Designing a minibinder against ribosomal protein uL1

A lysine projects from a short helical turn of uL1, a protein of the bacterial large ribosomal subunit, with a proline beside it and more basic side chains nearby. An 82-residue minibinder is modelled against this surface. All structures and binding outcomes here are computed predictions, with no affinity measurements behind them.

The target sequence is: MKKSKRYRVLLEKIEKDKIYDIDEAIGLLKELHSVKFDETVELSGKLGIDVKKLQQPIRGSVVLPHGTGKKVKVLVFAQGENIEKAKKAGADYVGGQEYIDKIKNGWLDFDAVVSTPDMMRHVATLGKILGPRGLMPSPKTGTVTFEVEKVINELKKGRVDFKVDREGNIHLPVGKISFPAEKLKENIITAVNALLNAKPQGAKGTYIRSLYLSLTMSPSIPLNVNKVLQLAKGM

The starting binder is: EYGYVGGKDFKKFSDLVEYVKKEIKKGRVEEYFFFGDDDLPQLFKENKDFIDFLKKRKDKKEITLIFFNEKGKLLKMESFFN

Modelled complex:
Amino acid sequence: MKKSKRYRVLLEKIEKDKIYDIDEAIGLLKELHSVKFDETVELSGKLGIDVKKLQQPIRGSVVLPHGTGKKVKVLVFAQGENIEKAKKAGADYVGGQEYIDKIKNGWLDFDAVVSTPDMMRHVATLGKILGPRGLMPSPKTGTVTFEVEKVINELKKGRVDFKVDREGNIHLPVGKISFPAEKLKENIITAVNALLNAKPQGAKGTYIRSLYLSLTMSPSIPLNVNKVLQLAKGM
Amino acid sequence: EYGYVGGKDFKKFSDLVEYVKKEIKKGRVEEYFFFGDDDLPQLFKENKDFIDFLKKRKDKKEITLIFFNEKGKLLKMESFFN
């Protein structure tokens, strides 16, 4: 596959076959930043276990201590007193049937959906629209709950959900390149800790084989997995 | 009254089962929401035809069945991943 001149120049800044400590990697990322927008820092990884043989996908969530730097629009389906609780917690849209109708007509100007259980009979009709987009509220992700204030706060603070694909790869945002290095480090360590806590029982082999950091438009920088795991387990 | 998936109500459990099997075959969604009597999760679990259908699937998708009673209380959530 052909690589651009800009990308090839960035590749030259990364030492061949070098594995970077987290502090070195973050510093290098800031040198690789070559576009005019505030790039997202992404943590990527490859698991060593055979995810195709698991009875359930590996998934989890984490609230990054410094957020992701992205504003999240939250739609809440609720009734009664929960409407005001959701509004006070900072939900961008709160309601019921009127939003169901808007979504059926093509309105999707939101990033996350929360629903109280008593609203789910109505919200479930959106499954064919929201499901494929990963926006459907579910007990699995804790987005079907009467604890709307808690979940809205988590989403606004930088909650990130992750799911390992069938090839054993994982990707999640850990902030913006404009974040101070120490804030990025704390976010990365917290994300790795969450991935460790998602390890399935009885998994064989090295759980986390490799970890990388990248920007939206940059090559990946390989991390020293053992040192990162040491920091994540010590939290 | 049995089950409610995507806005349909069923009077016979067998009709609900056939509808759900059809929807799973389409592969559009991975989560199926049911609203009904407290025994509905057990009725699905005891249905050998449905269980065999789930075990014989060739797709690699996680199928999740999510059961609520009529008051909105979560009764059971069960996932199937082949």

That lysine is the target's K140. The binder lays its strands across the site, from the target's P57 and R59 past K140 to the helix bearing R121 and K128. Every mutation is in the binder, and each round is compared with the best design so far.

What does G7F+F33V+E70K+F81R do to the starting design? G7 grazes the target's T125, F33 rests on its M120, A124 and M136, E70 pairs with its R121, and F81 lies over its L54 to P57 loop and R166. The variant is predicted to bind far worse, and no reliable complex emerges. Losing aromatic packing while adding positive charge near a basic surface may be responsible.

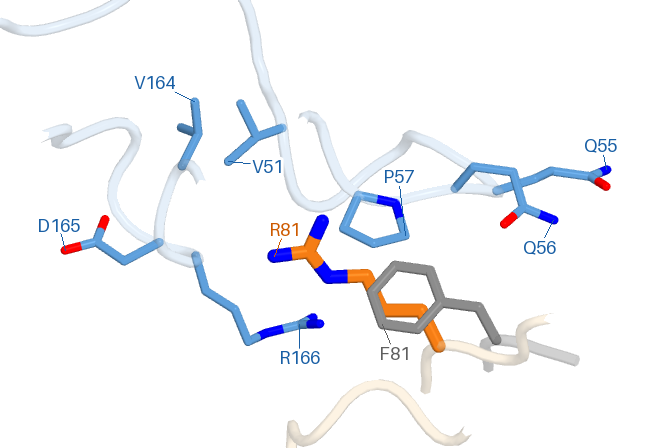
Close-up of F81R near the target's Q55, Q56, P57 and R166, with the old side chain gray, the new one orange and target residues blue. Here and below, any dashes link polar atoms that lie close in one sampled model; the discussion ignores those that don't recur across predictions.

How does K60W fare? K60 only brushes the target's R166. The calculation favors the mutation, and it is carried forward. W60 packs against the target's D165 and R166, though the binder's F81 loses touch with R166. A broad indole ring probably suits an arginine neighbor better than another positive charge does.

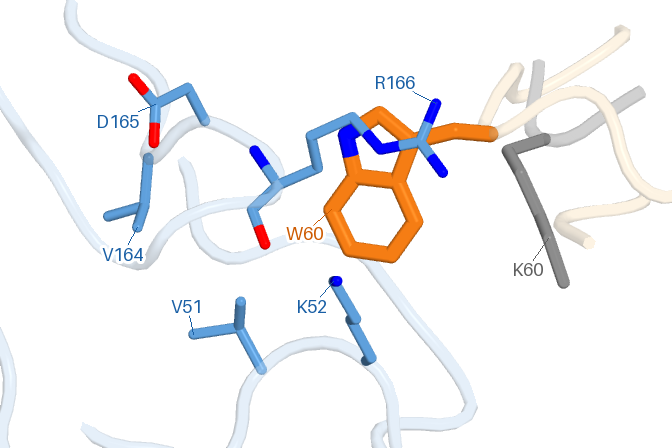
Close-up of K60W with the target's V51, D165 and R166.

What follows from Y4T+E23Q+R28Y+F33T? Y4 packs on the target's R121 and T125 and hydrogen bonds to the R121 backbone. E23 pairs with the target's K128, R28 skims its P132, and F33 covers its M120, A124 and M136. Binding is predicted to be weaker. T4 still bonds to R121 and Y28 still skims P132, but Q23 loses the salt bridge and T33 reaches only A124. Lost charge pairing and thinner packing could both contribute.

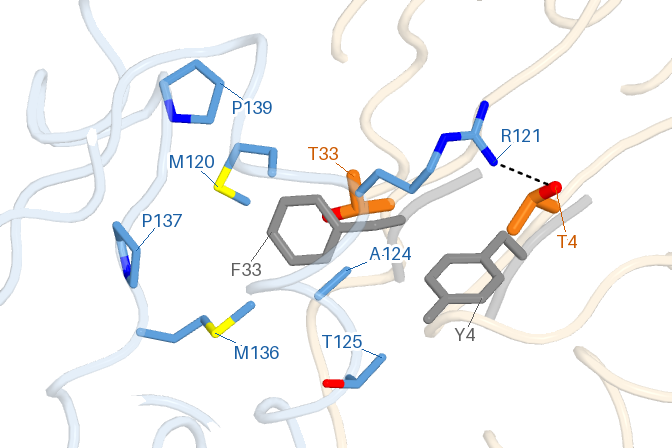
Close-up of F33T and Y4T with the target's M120, R121, A124 and M136.

Where does G3L+G7D+R28K+M77Y lead? G3 has no lasting target contact, G7 and R28 lightly touch the target's T125 and P132 respectively, and M77 lies on its P139 and K140. This set is predicted to bind more tightly and becomes the best design so far. D7 now packs on T125 and Y77 keeps the methionine's partners, while L3 and K28 change little at the interface. The binder's Y4 loses its bond to the R121 backbone. An added acid or the flat ring may help, but neither is tested alone.

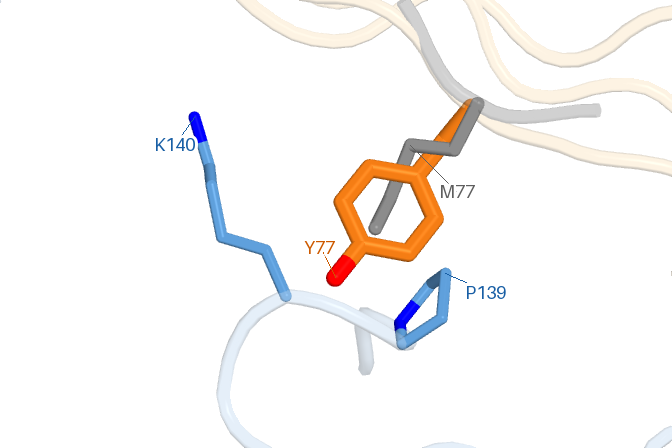
Close-up of M77Y with the target's P139 and K140.

What happens with Y4F+V29F+E31R+E62M? Y4 packs on and bonds to the target's R121, V29 leans on its K128, and E31 hydrogen bonds to its S138. E62 rests on the target's P57 and forms salt bridges with its R59 and K140. The calculation strongly disfavors the set and finds no dependable binding pose. Removing acids beside K140, and putting an arginine in place of one, is a plausible cause.

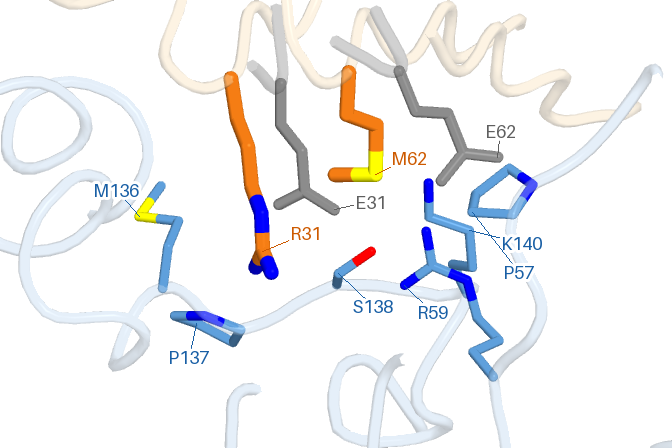
Close-up of E31R and E62M, laid onto the earlier design's pose, with the target's P57, R59, S138 and K140.

What difference does the added hydroxyl of F35Y make? F35 sits against the target's M120, R121 and A124. The mutant is predicted to bind worse. Y35 gains hydrogen bonds to the backbone of M120 and R121 but stops packing on A124. The new bonds apparently do not repay the altered fit and the cost of taking a hydroxyl out of water.

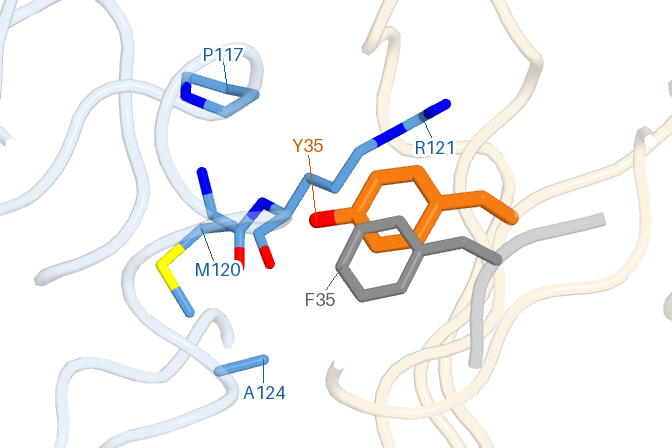
Close-up of F35Y with the target's M120, R121 and A124.

How does the interface respond to F68V? F68 contacts the target's P117, M120 and V144. Weaker binding is predicted. V68 just grazes P117, and the binder's L74 shifts from the target's P139 to P117. Valine is hydrophobic too, but seems too short to cover this patch.

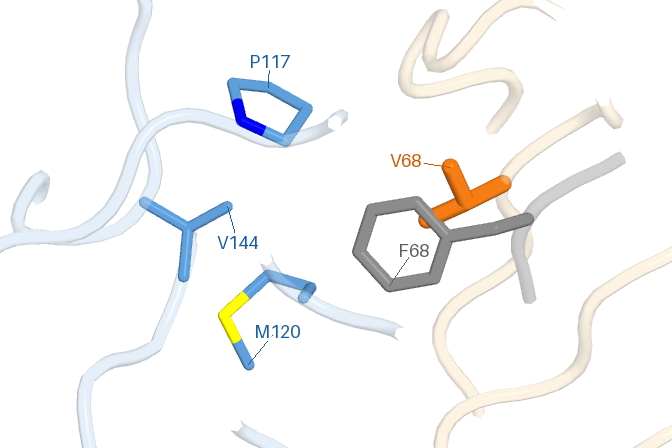
Close-up of F68V with the target's P117, M120 and V144.

What comes of V29I+E62D+T64V+E70I? V29 touches the target's K128, E62 engages its P57, R59 and K140, T64 hydrogen bonds to its K140, and E70 pairs with its R121. The variant is predicted to bind much more weakly, with no trustworthy pose to inspect. Valine and isoleucine cannot replace those polar links, and aspartate may lack glutamate's reach despite sharing its charge.

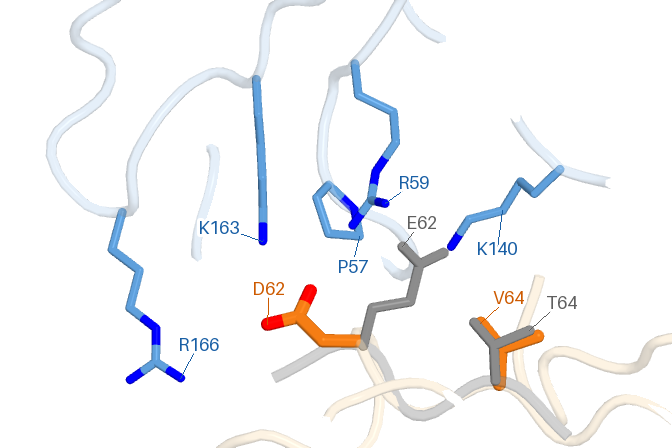
Close-up of E62D and T64V with the target's P57, R59 and K140.

What is the effect of K28V+V29Y+T64D+F81H? K28 brushes the target's P132, V29 meets its K128, T64 bonds to its K140, and F81 covers its Q55, Q56 and P57. The calculation disfavors this combination. Yet D64 forms a salt bridge with K140, H81 adds a bond to the Q55 backbone, Y29 extends to the target's G127, and V28 skims K128 and P132. The binder's E31 loses its bond to the target's S138, but the contacts do not clearly explain the result.

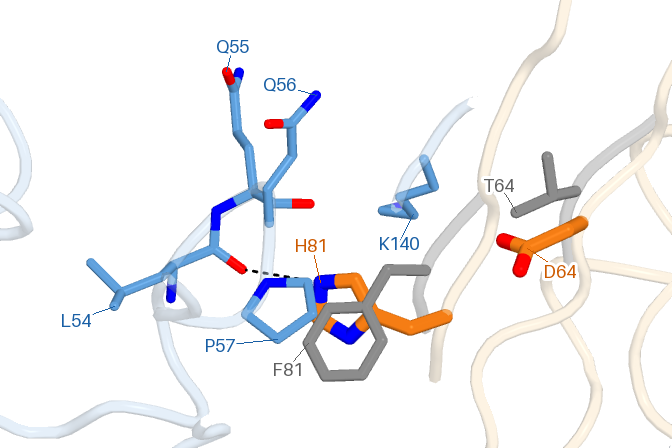
Close-up of F81H and T64D with the target's Q55, Q56, P57 and K140.

How does Y2T+Y4K+E46K+F80Y compare? Y4 packs on and bonds to the target's R121, while the other mutated residues make no steady target contact. The variant is predicted to bind better, and all four mutations are kept. K4 hydrogen bonds to the R121 backbone, although it brings like charges together. T2, K46 and Y80 stay off the target, and the binder's F68 loses contact with the target's V144. These contacts offer no clear reason for the gain.

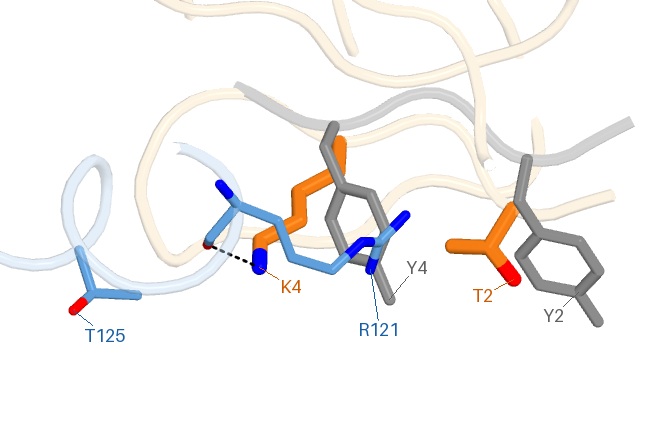
Close-up of Y4K and Y2T with the target's R121 and T125.

What does D7N+E31V+E70Q+Y77N bring? D7 rests on the target's T125, E31 links to its S138 and K140, E70 grazes its R121, and Y77 lies on its P139 and K140. Predicted binding is far worse, and the complex cannot be placed with confidence. Stripping three acids from a binder facing a basic site is a likely contributor.

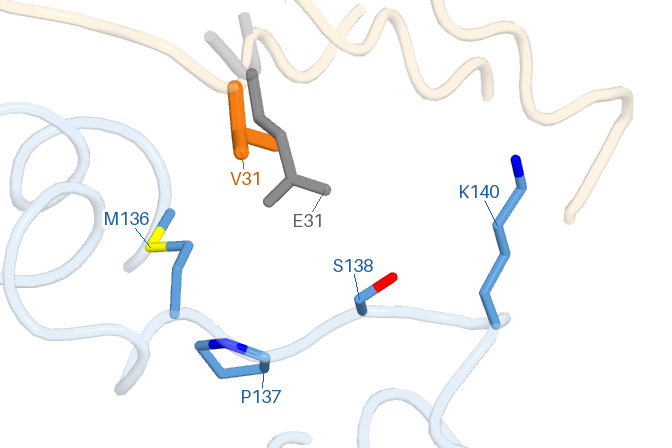
Close-up of E31V with the target's M136, P137, S138 and K140.

What about E62A alone? E62 packs on the target's P57 and bridges its R59 and K140. The mutant is predicted to bind far more weakly. A62 has no stable target contact, and the binder's E31 also loses its salt bridge to K140. This glutamate appears to anchor the surrounding charge network, which may help explain the earlier rounds that replace it.

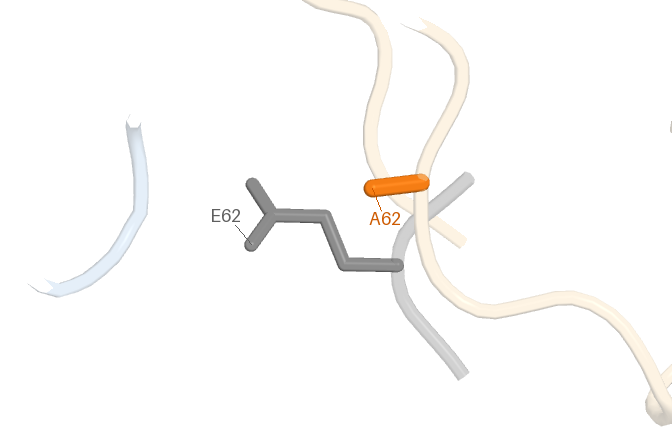
Close-up of E62A, with the old binder laid onto the new pose and no target residues drawn.

How does G6Y+Y19W+E62Y+F81N turn out? G6 skims the target's A124 and T125, Y19 hydrogen bonds to its K128, E62 holds its P57, R59 and K140, and F81 covers its Q55 to P57. The set is heavily disfavored by the calculation, which yields no convincing pose. Given E62A, losing that glutamate could be enough, though the other mutations may add to the cost.

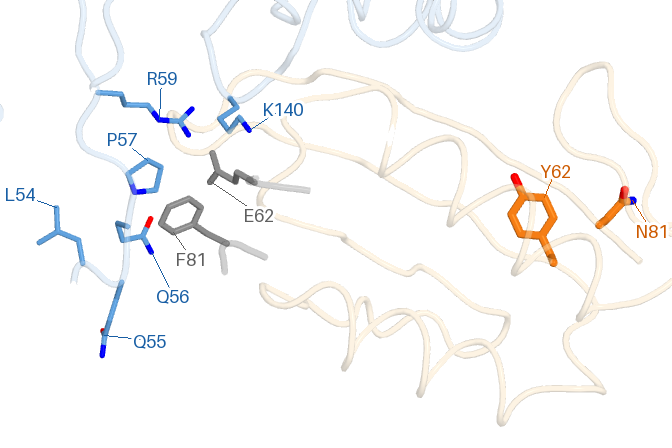
Close-up of E62Y and F81N, laid onto the earlier design's pose, with the target's Q55, P57, R59 and K140.

What does F68Y change? F68 now packs on the target's P117 and M120. The tyrosine version is predicted to bind worse. Y68 keeps only M120, and the binder's K4 loses its bond to the target's R121 backbone. Together with F68V, this suggests that the patch prefers a large side chain without a polar tip.

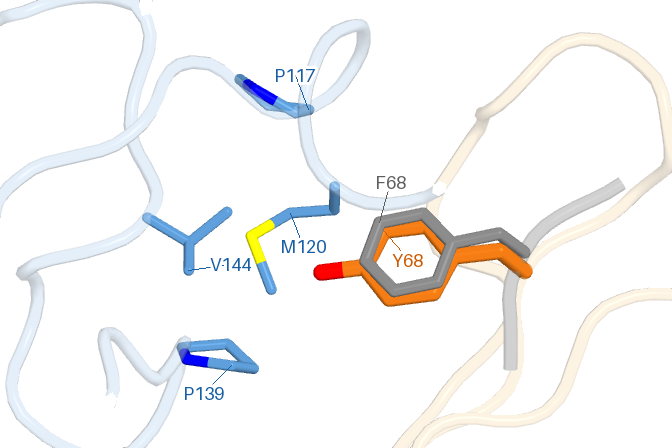
Close-up of F68Y with the target's P117, M120 and V144.

What results from Y19K+W60D+T64D+Y77L? Y19 bonds to the target's K128, W60 packs on its V51, D165 and R166, T64 bonds to its K140, and Y77 covers its P139 and K140. Much weaker binding is predicted. K19 loses contact and D60 keeps only R166, while L77 retains both partners. The binder's D64 and S79 gain links to K140, but its E31 lets go of the target's S138 and K140, and its K4 loses the R121 backbone bond. Losing the tryptophan plausibly matters, and D64 may compete with E31 for the lysine.

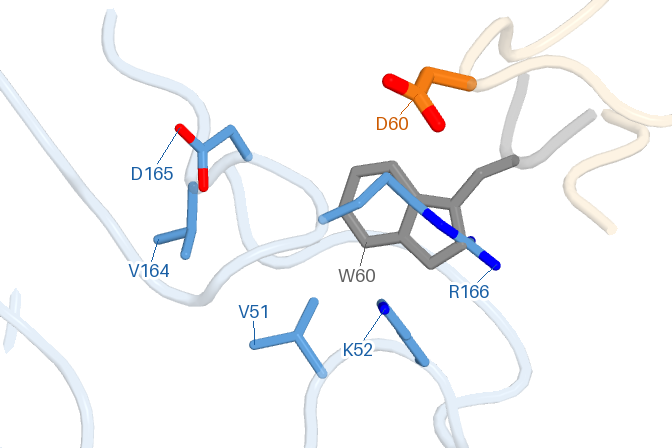
Close-up of W60D with the target's V51, D165 and R166.

Where does K58Q+D59E+E70R+Y77E leave the design? K58 has no steady contact, D59 and E70 graze the target's R166 and R121 respectively, and Y77 rests on its P139 and K140. Predicted binding is essentially unchanged, so the set is not adopted. E59 makes a backbone hydrogen bond to R166, E77 gives up P139 but bonds to the K140 backbone, and Q58 and R70 remain peripheral. Gains and losses may cancel, and neither E70 nor Y77 looks indispensable here.

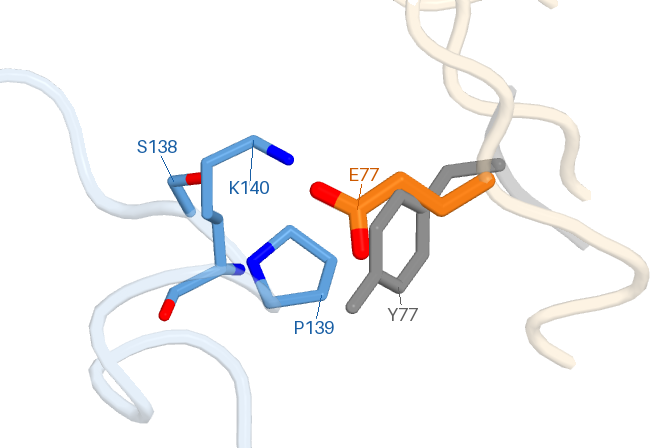
Close-up of Y77E with the target's S138, P139 and K140.

What does V29K+F33Y+Y77Q+F81M do? V29 touches the target's K128, F33 its M120, A124 and M136, Y77 its P139 and K140, and F81 its Q55 to P57. The variant is predicted to bind far worse and has no reliable pose. A lysine facing K128 or a hydroxyl in the nonpolar patch could be responsible, but this round cannot separate the causes.

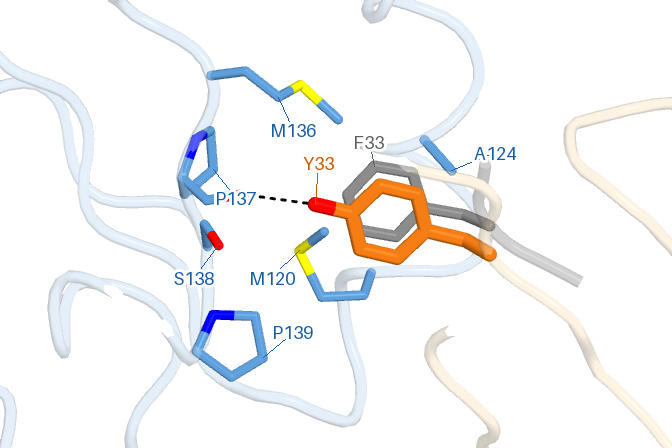
Close-up of F33Y with the target's M120, A124 and M136.

The best design overall carries Y2T+G3L+Y4K+G7D+R28K+E46K+K60W+M77Y+F80Y. It is predicted to bind far better than the start, with a confidently modelled interface.

Its sequence is: ETLKVGDKDFKKFSDLVEYVKKEIKKGKVEEYFFFGDDDLPQLFKKNKDFIDFLKKRKDWKEITLIFFNEKGKLLKYESYFN

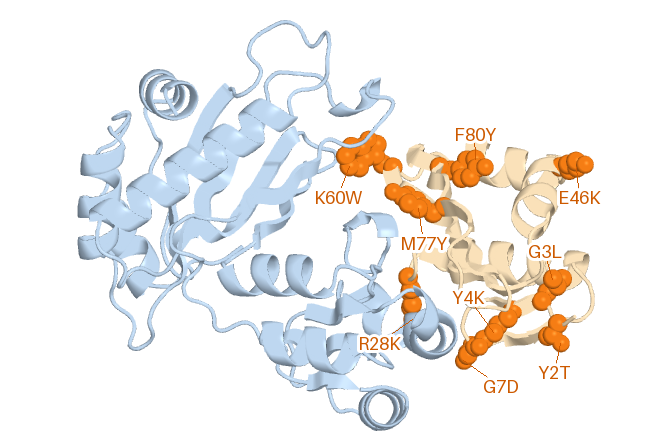
The whole final complex, with the target pale blue, the binder pale orange and side chains that differ from the start as orange spheres.

For this target, the predictions favor a glutamate at binder position 62, between the target's R59 and K140, with E31 and T64 as further polar partners for K140. They favor phenylalanine at binder positions 35 and 68, on the patch around the target's M120, and tryptophan at 60, against its D165 and R166. Single mutations support the choices at 35, 60, 62 and 68.

The predictions also lean toward keeping the binder's F33 on the nonpolar patch, F81 over the target's Q55 to P57, and Y19, E23 and V29 around its K128, though these are changed only in groups. Binder positions 4 and 77 accept quite different side chains. The calculation argues against removing the acids around the target's K140, shrinking the binder's F68, or adding a hydroxyl to its F35 or F68. An extra hydrogen bond or salt bridge is not enough to improve predicted binding when existing contacts are lost along the way.